User: The target is a HicB family antitoxin of a type II toxin-antitoxin system, from a candidate division KSB1 bacterium.

Target sequence: MKLLTKEKDTAIFVPEKKMDVVVFRDDDQYTAYCPDLDLATAQDSPEAAIEDIILAIREYVEDYMKNFETYSKSPNRKQHLPLIQHIVSLKDDWELREIIEVRYGDIYIRSV

Starting nanobody, numbered sequentially: QVQLQESGGGLVQAGGSLRLSCAVSGSIPSNYALGWYRQAPGKQREFVASITRFGRTNYRDSVKGRFTISRDNAKNTVYLQMNSLKPEDTAVYYCNAEPRYRFPGEPAEDYWGQGTQVTVSS

This is the structural model for those sequences.
Amino acid sequence: MKLLTKEKDTAIFVPEKKMDVVVFRDDDQYTAYCPDLDLATAQDSPEAAIEDIILAIREYVEDYMKNFETYSKSPNRKQHLPLIQHIVSLKDDWELREIIEVRYGDIYIRSV
Amino acid sequence: QVQLQESGGGLVQAGGSLRLSCAVSGSIPSNYALGWYRQAPGKQREFVASITRFGRTNYRDSVKGRFTISRDNAKNTVYLQMNSLKPEDTAVYYCNAEPRYRFPGEPAEDYWGQGTQVTVSS
Repeated sequence: MKLLTKEKDTAIFVPEKKMDVVVFRDDDQYTAYCPDLDLATAQDSPEAAIEDIILAIREYVEDYMKNFETYSKSPNRKQHLPLIQHIVSLKDDWELREIIEVRYGDIYIRSV
Repeated sequence: QVQLQESGGGLVQAGGSLRLSCAVSGSIPSNYALGWYRQAPGKQREFVASITRFGRTNYRDSVKGRFTISRDNAKNTVYLQMNSLKPEDTAVYYCNAEPRYRFPGEPAEDYWGQGTQVTVSS
């Protein structure tokens, strides 16, 4: 592990992630939720749910760009554009996974 | 306002082929997939195949390699090519539209056709 070999007067940094995926149990399924894009999918295992929401993010980004006038003017979706454009600029699937933080746990809704 | 109309069902011998069609009228949200479910007498409706707007397909394991789903976006039509049919494929086949992914907090409606009978004789 060459990159994790510490050298004198250096430190290892782990950057902050740009996008969250929360995975939680919902009856007999597992829901993956991306609050940054307001997307959700469900699958029979947490691993499948994580893989499915990553695919769904890519599908949403493609749909957003193909239907740009609709999404970019939507009160619920127009704020996604900077993140959408960032995802479009990524080179491969690994770079998309690099910006995602996966969290496990329940979600809840509260008044704000 | 969204309507799904199946066609192409019928009686066929085991080992034969049928092609189902589903004409879609009205506007379906872009996050929906089109697909097929089937229901045999006395059984629950079961997933058969789906296709997203971008061409990603999913199949029930028992039909993989025998059934092929496709869509023609210009004709707003989805197809199910069924090859190597078996008596266990006998069912009413329903065209369906449902979300591929959901927008939480937004209501979502599934759309269903009337169904078309497929009967596979041994």

Expert: All structures and binding effects here are predictions from modelled interfaces, not measurements.

User: What does F54R/Y101R do? The binder's Phe54, in CDR2, rests against the target's Glu59, Glu62, Asp63 and Lys66, and its Tyr101, in CDR3, against Leu39, Ala56, Glu59 and Tyr60.

Expert: This candidate ranks far lower than the start, and the model cannot place it reliably. Arginine might suit the acidic residues, but at 101 it probably brings charge into a largely hydrophobic site.

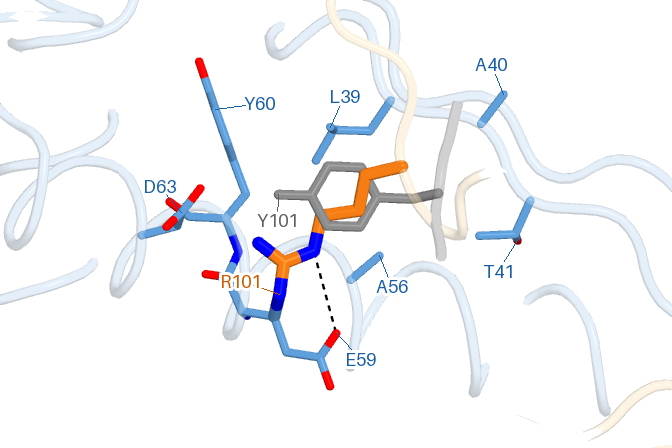
Y101R near the target's Leu39, Ala56 and Tyr60, with the old side chain gray, the new one orange and target residues blue. Throughout, dashed lines are the polar contacts of just the one model drawn; the description keeps to bonds found in a majority of the models.

User: And Y101F/F103L? The binder's Phe103, also in CDR3, touches the target's Leu39, Tyr60 and Arg77.

Expert: Predicted affinity is much lower, with no dependable pose. Both swaps keep hydrophobic side chains, so the lost hydroxyl at 101, the lost ring at 103, or both may matter.

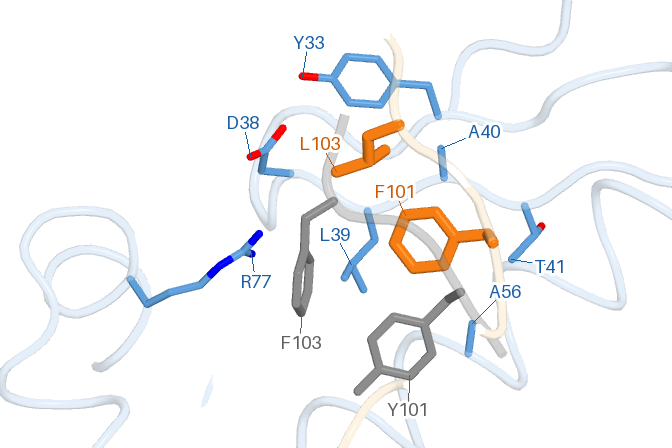
Y101F/F103L overlaid on the earlier pose, near the target's Leu39, Ala40 and Arg77.

User: What about Y101H/P104T? The binder's Pro104 lies against the target's Tyr33, Asp38, Leu39 and Ala40.

Expert: By the model, it is far less likely to bind, and its placement is uncertain. Both replacements are more polar and may cover this surface poorly.

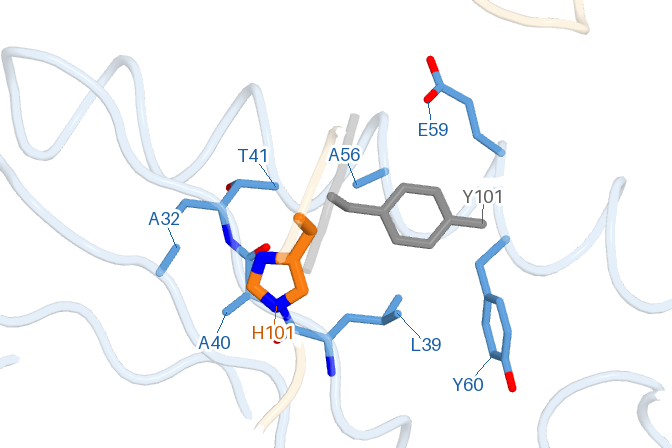
Y101H overlaid on the earlier pose, near the target's Leu39, Ala56 and Tyr60.

User: How does Y101L/P104S fare at those same positions?

Expert: It also ranks far below the start, without a settled pose. Leucine lacks the ring and serine offers little nonpolar surface, so either could be responsible.

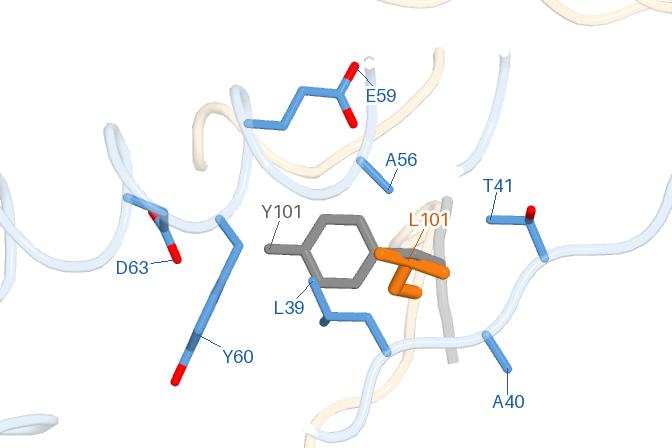
Y101L beside the target's Leu39, Ala56 and Tyr60.

User: And R100H/Y101W? The binder's Arg100, in CDR3, forms salt bridges with the target's Asp52 and Glu59.

Expert: The modelled interface deteriorates. Trp101 keeps the tyrosine's partners, but His100 only grazes the target's Thr41, Asp52, Ala56 and Glu59, and the binder's Ser30 loses its hydrogen bond to the target's Tyr71. The missing salt bridges are a plausible cause, as histidine is shorter and mostly neutral.

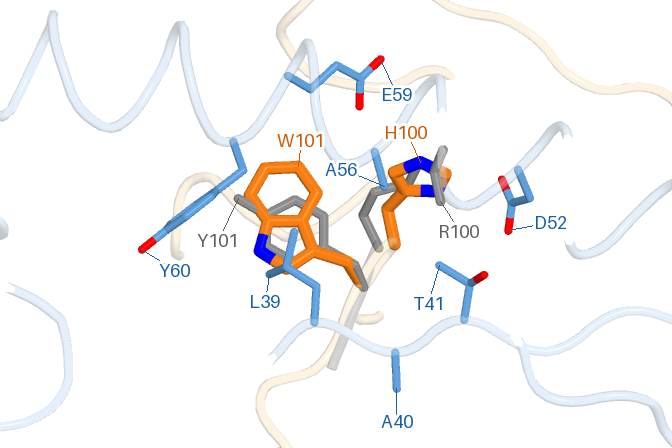
R100H/Y101W near the target's Asp52, Glu59 and Tyr60.

User: What happens with R56L/F103D? Besides the Phe103 contacts, this involves the binder's Arg56, in CDR2, which touches the target's Leu55 and pairs with Glu59.

Expert: It is predicted to diminish binding sharply, and no reliable pose emerges. It removes a salt bridge partner and probably puts charge against the target's hydrophobic Leu39.

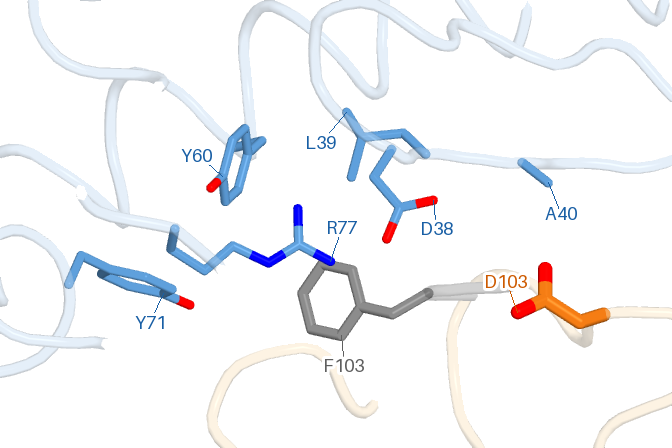
F103D overlaid on the earlier pose, near the target's Leu39, Tyr60 and Arg77.

User: And R100E/R102H? Arg100 holds those salt bridges, while the binder's Arg102 makes a backbone hydrogen bond with the target's Ala40.

Expert: Predicted affinity is far lower, and the pose is unresolved. Glu100 would likely repel the target's Asp52 and Glu59, though histidine's part cannot be separated out.

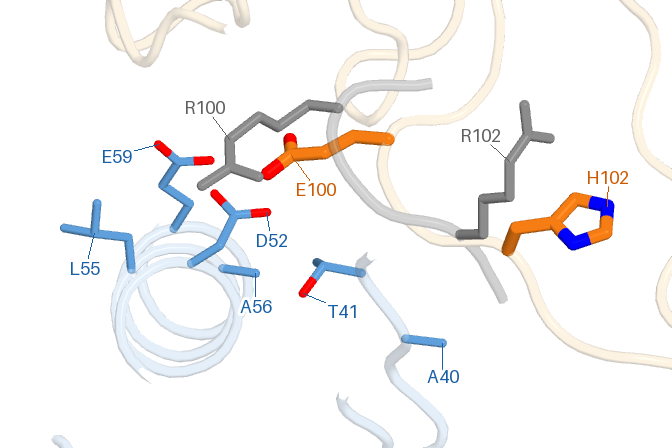
R100E/R102H near the target's Ala40, Asp52 and Glu59.

User: What about T52S/F54L? In CDR2, the binder's Thr52 has no lasting target contact, and Phe54 lies along the target helix from Glu59 to Lys66.

Expert: The modelled interface improves, making this the best design so far. Ser52 makes no lasting contact either, while Leu54 touches the target's Glu59, Glu62 and Lys66. Leucine may fit the helix more easily, but the contacts don't settle which swap helps.

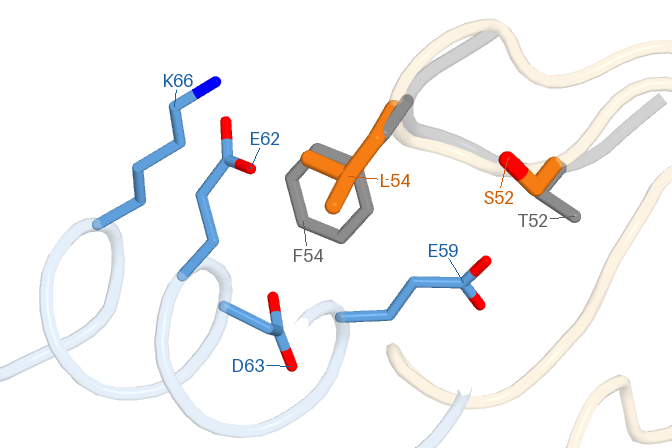
T52S/F54L with the target's Glu59, Glu62, Asp63 and Lys66.

User: On that design, what does P104I/E109P do? The binder's Pro104 covers the target's Tyr33 and Asp38 to Ala40, while its Glu109, also in CDR3, has no regular partner.

Expert: It ranks higher, and both swaps carry forward. Ile104 touches the target's Tyr33 and Ala40 and gains a backbone hydrogen bond with Asp38, although the binder's Arg100 stops packing against Glu59. Unlike proline, isoleucine has a backbone NH to donate, which may explain the gain. Pro109 has no regular partner but could stiffen the loop.

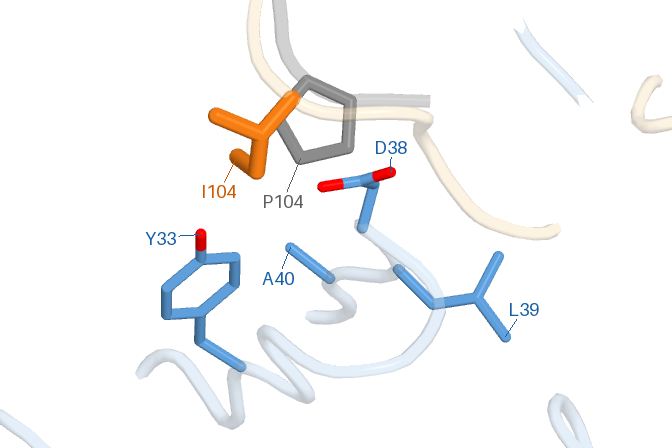
P104I beside the target's Tyr33, Asp38, Leu39 and Ala40.

User: And R53S/R56Y? In this design the binder's Arg53, in CDR2, forms a salt bridge with the target's Asp63, and Arg56 with Glu59.

Expert: The pair is predicted to boost binding and gives the new best design so far. Ser53 has no stable contact, but Tyr56 rests against the target's Glu59 and Glu62 and hydrogen-bonds to Glu62. The binder's Leu54 also reaches Asp63. Closer packing may outweigh the lost, presumably exposed, salt bridges.

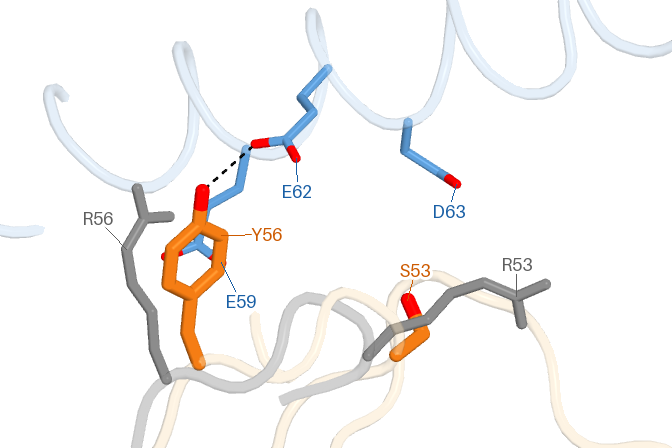
R53S/R56Y near the target's Glu59, Glu62 and Asp63.

User: What if L54D/Y56N replaces that leucine and tyrosine along the target's acidic helix?

Expert: It ranks far below the best design so far. The binder's Asp54 sits close to the target's Glu62, and Asn56 makes no sustained contact. Repulsion between like charges and lost packing probably both contribute.

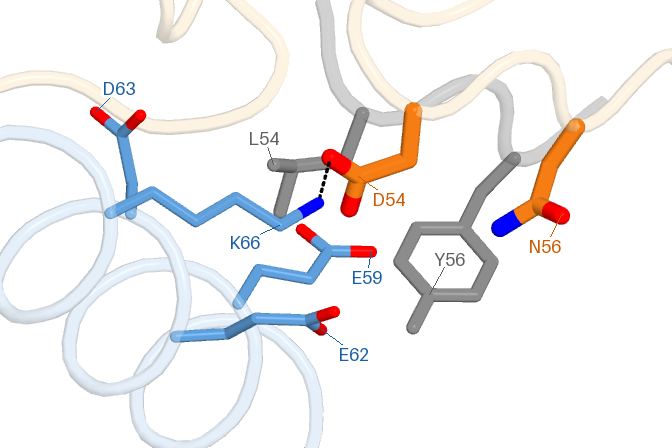
L54D/Y56N near the target's Glu59, Glu62, Asp63 and Lys66.

User: How about R100K/I104W? The binder's Arg100 bridges the target's Asp52 and Glu59 and touches Ala56, while Ile104 meets Tyr33, Asp38 and Ala40.

Expert: The modelled interface deteriorates greatly. Lys100 pairs with the target's Asp63 instead, and the binder's Tyr56 loses its packing against Glu59. Trp104 keeps isoleucine's contacts and adds the target's Phe24. Positive charge alone may not replace arginine's forked tip, though tryptophan's bulk could also shift the loop.

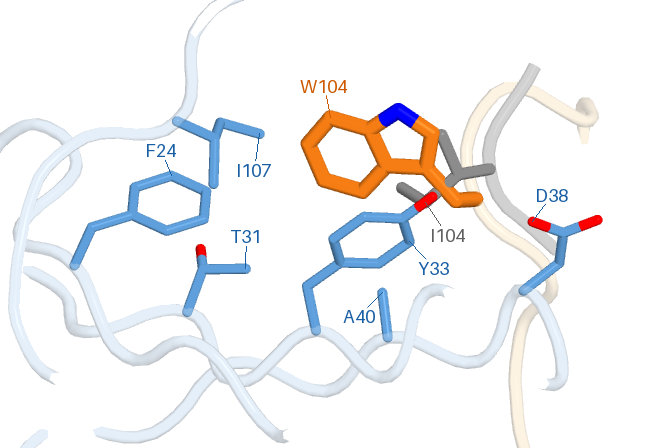
I104W among the target's Phe24, Tyr33, Asp38 and Ala40.

User: And R102L/E106Y? The binder's Arg102 bonds to the backbone of the target's Ala40, and its Glu106, in CDR3, forms a salt bridge with Arg77.

Expert: This one is much less likely to bind, by the model. Leu102 retains the backbone bond and nestles against Ala40, while Tyr106 hydrogen-bonds to the target's Asn76. Losing the Arg77 salt bridge is the likeliest cost.

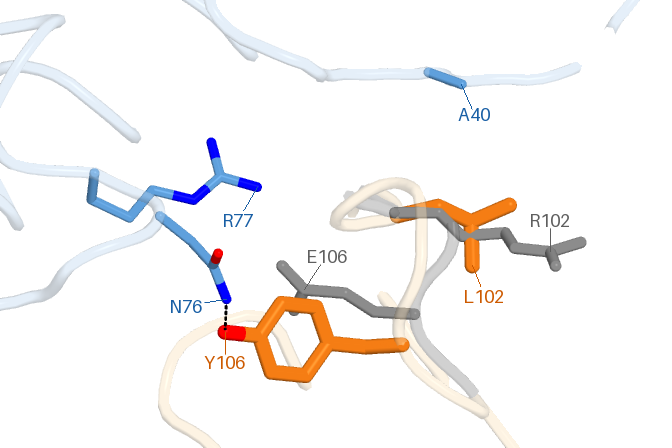
R102L/E106Y near the target's Ala40, Asn76 and Arg77.

User: What does Y101D/I104V do? The binder's Tyr101 now touches the target's Leu39, Ala56 and Tyr60, and Ile104 still lies by Tyr33 and Ala40.

Expert: Predicted affinity is much lower, with no trustworthy pose. Valine is a modest change, so aspartate in a hydrophobic site is the stronger suspect.

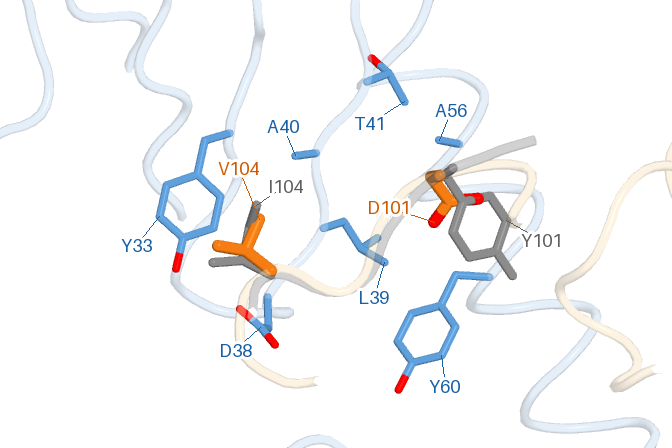
Y101D/I104V near the target's Tyr33, Leu39, Ala40 and Tyr60.

User: And Y101V/E106S, changing that tyrosine and the binder's partner for the target's Arg77?

Expert: It ranks far lower, and the model finds no convincing placement. Valine probably underfills the tyrosine's site, and serine cannot form a salt bridge.

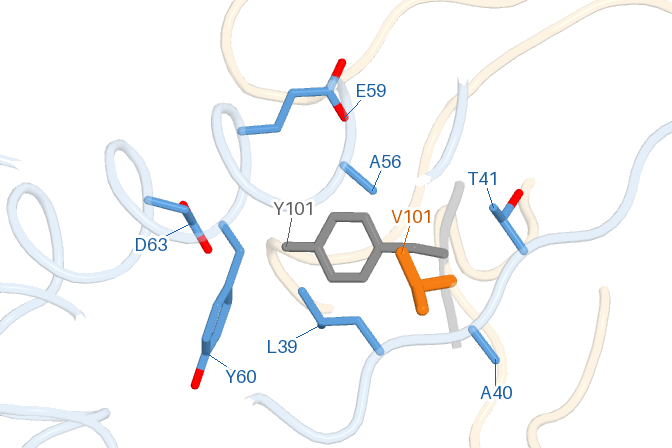
Y101V near the target's Leu39, Ala56 and Tyr60.

User: What about Y56R/Y101R? Along with Tyr101, it changes the binder's Tyr56, which contacts the target's Glu59 and Glu62.

Expert: The pair is predicted to diminish binding severely and leaves the pose in doubt. Earlier designs accommodate Arg56, which points toward Arg101 as the larger problem.

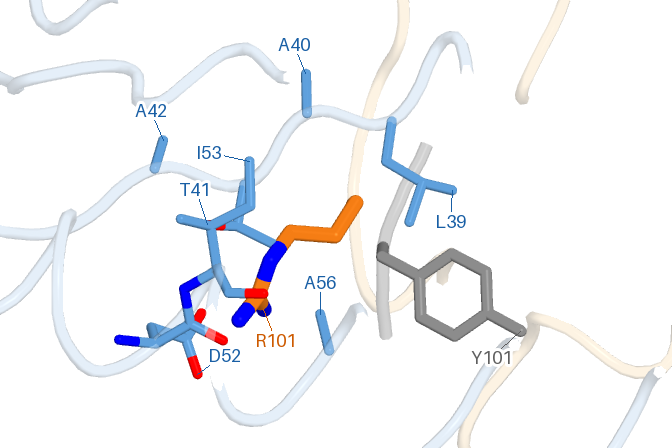
Y101R overlaid on the earlier pose, near the target's Leu39, Asp52 and Ala56.

User: And L54H/Y101L, which pairs a swap of Tyr101 with one of the binder's Leu54, lying against the target's Glu59, Glu62 and Asp63?

Expert: The modelled interface deteriorates markedly. His54 keeps those partners, but Leu101 misses the target's Leu39, touching Ala56, Glu59, Tyr60 and Asp63. The binder's Glu106 gains contact with Asn76, while its Ser30 loses the bond to Tyr71 and its Tyr56 stops packing against Glu62. Leucine may be too short to span the tyrosine's site.

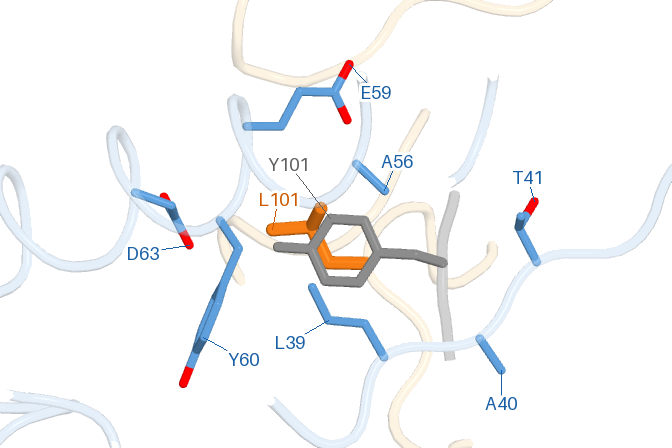
Y101L with the target's Leu39, Ala56, Tyr60 and Asp63.

User: How does Y56I/Y101M fare, replacing the binder's tyrosines beside the target's Glu62 and Tyr60?

Expert: By the model, binding is far less likely, and no clear pose forms. Hydrophobic chains apparently cannot stand in for both rings and their hydroxyls.

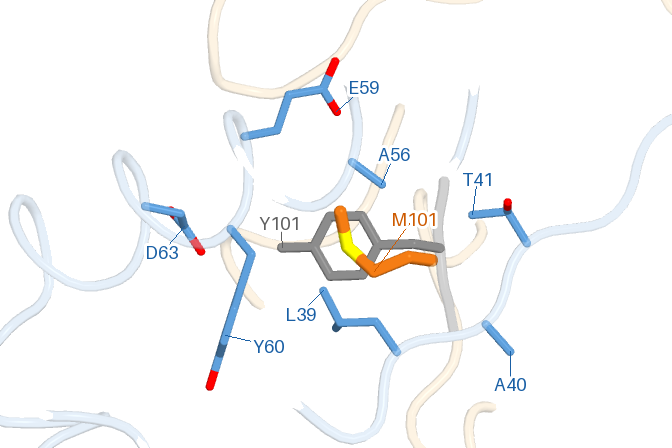
Y101M near the target's Leu39, Ala56 and Tyr60.

User: Which design is best overall?

Expert: The one carrying T52S/R53S/F54L/R56Y/P104I/E109P. It ranks far higher than the start, and its predicted interface is confident.

Final sequence: QVQLQESGGGLVQAGGSLRLSCAVSGSIPSNYALGWYRQAPGKQREFVASISSLGYTNYRDSVKGRFTISRDNAKNTVYLQMNSLKPEDTAVYYCNAEPRYRFIGEPAPDYWGQGTQVTVSS

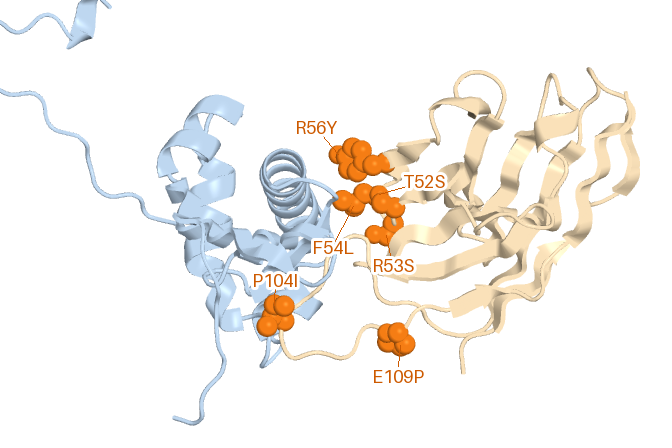
The whole final complex, with the target pale blue, the binder pale orange and side chains that differ from the start as orange spheres.

User: What does this target want from a binder?

Expert: The predictions favor a CDR3 with Arg100 bridging the target's Asp52 and Glu59, aromatic Tyr101 and Phe103 around Leu39 and Tyr60, and acidic Glu106 facing Arg77. They also favor backbone bonds from binder positions 102 and 104 to the target's Ala40 and Asp38, with a medium-sized hydrophobic side chain such as isoleucine at 104.

In CDR2, the model prefers Leu54 and Tyr56 lying along the target's acidic helix, while Ser30 in CDR1 hydrogen-bonds to the target's Asp63 and Tyr71.

The predictions argue against acidic residues at binder positions 54, 100, 101 and 103, against giving up Arg100 or Glu106, and against replacing Tyr101, since every candidate without it ranks lower. All swaps come in pairs, so each individual preference remains an inference.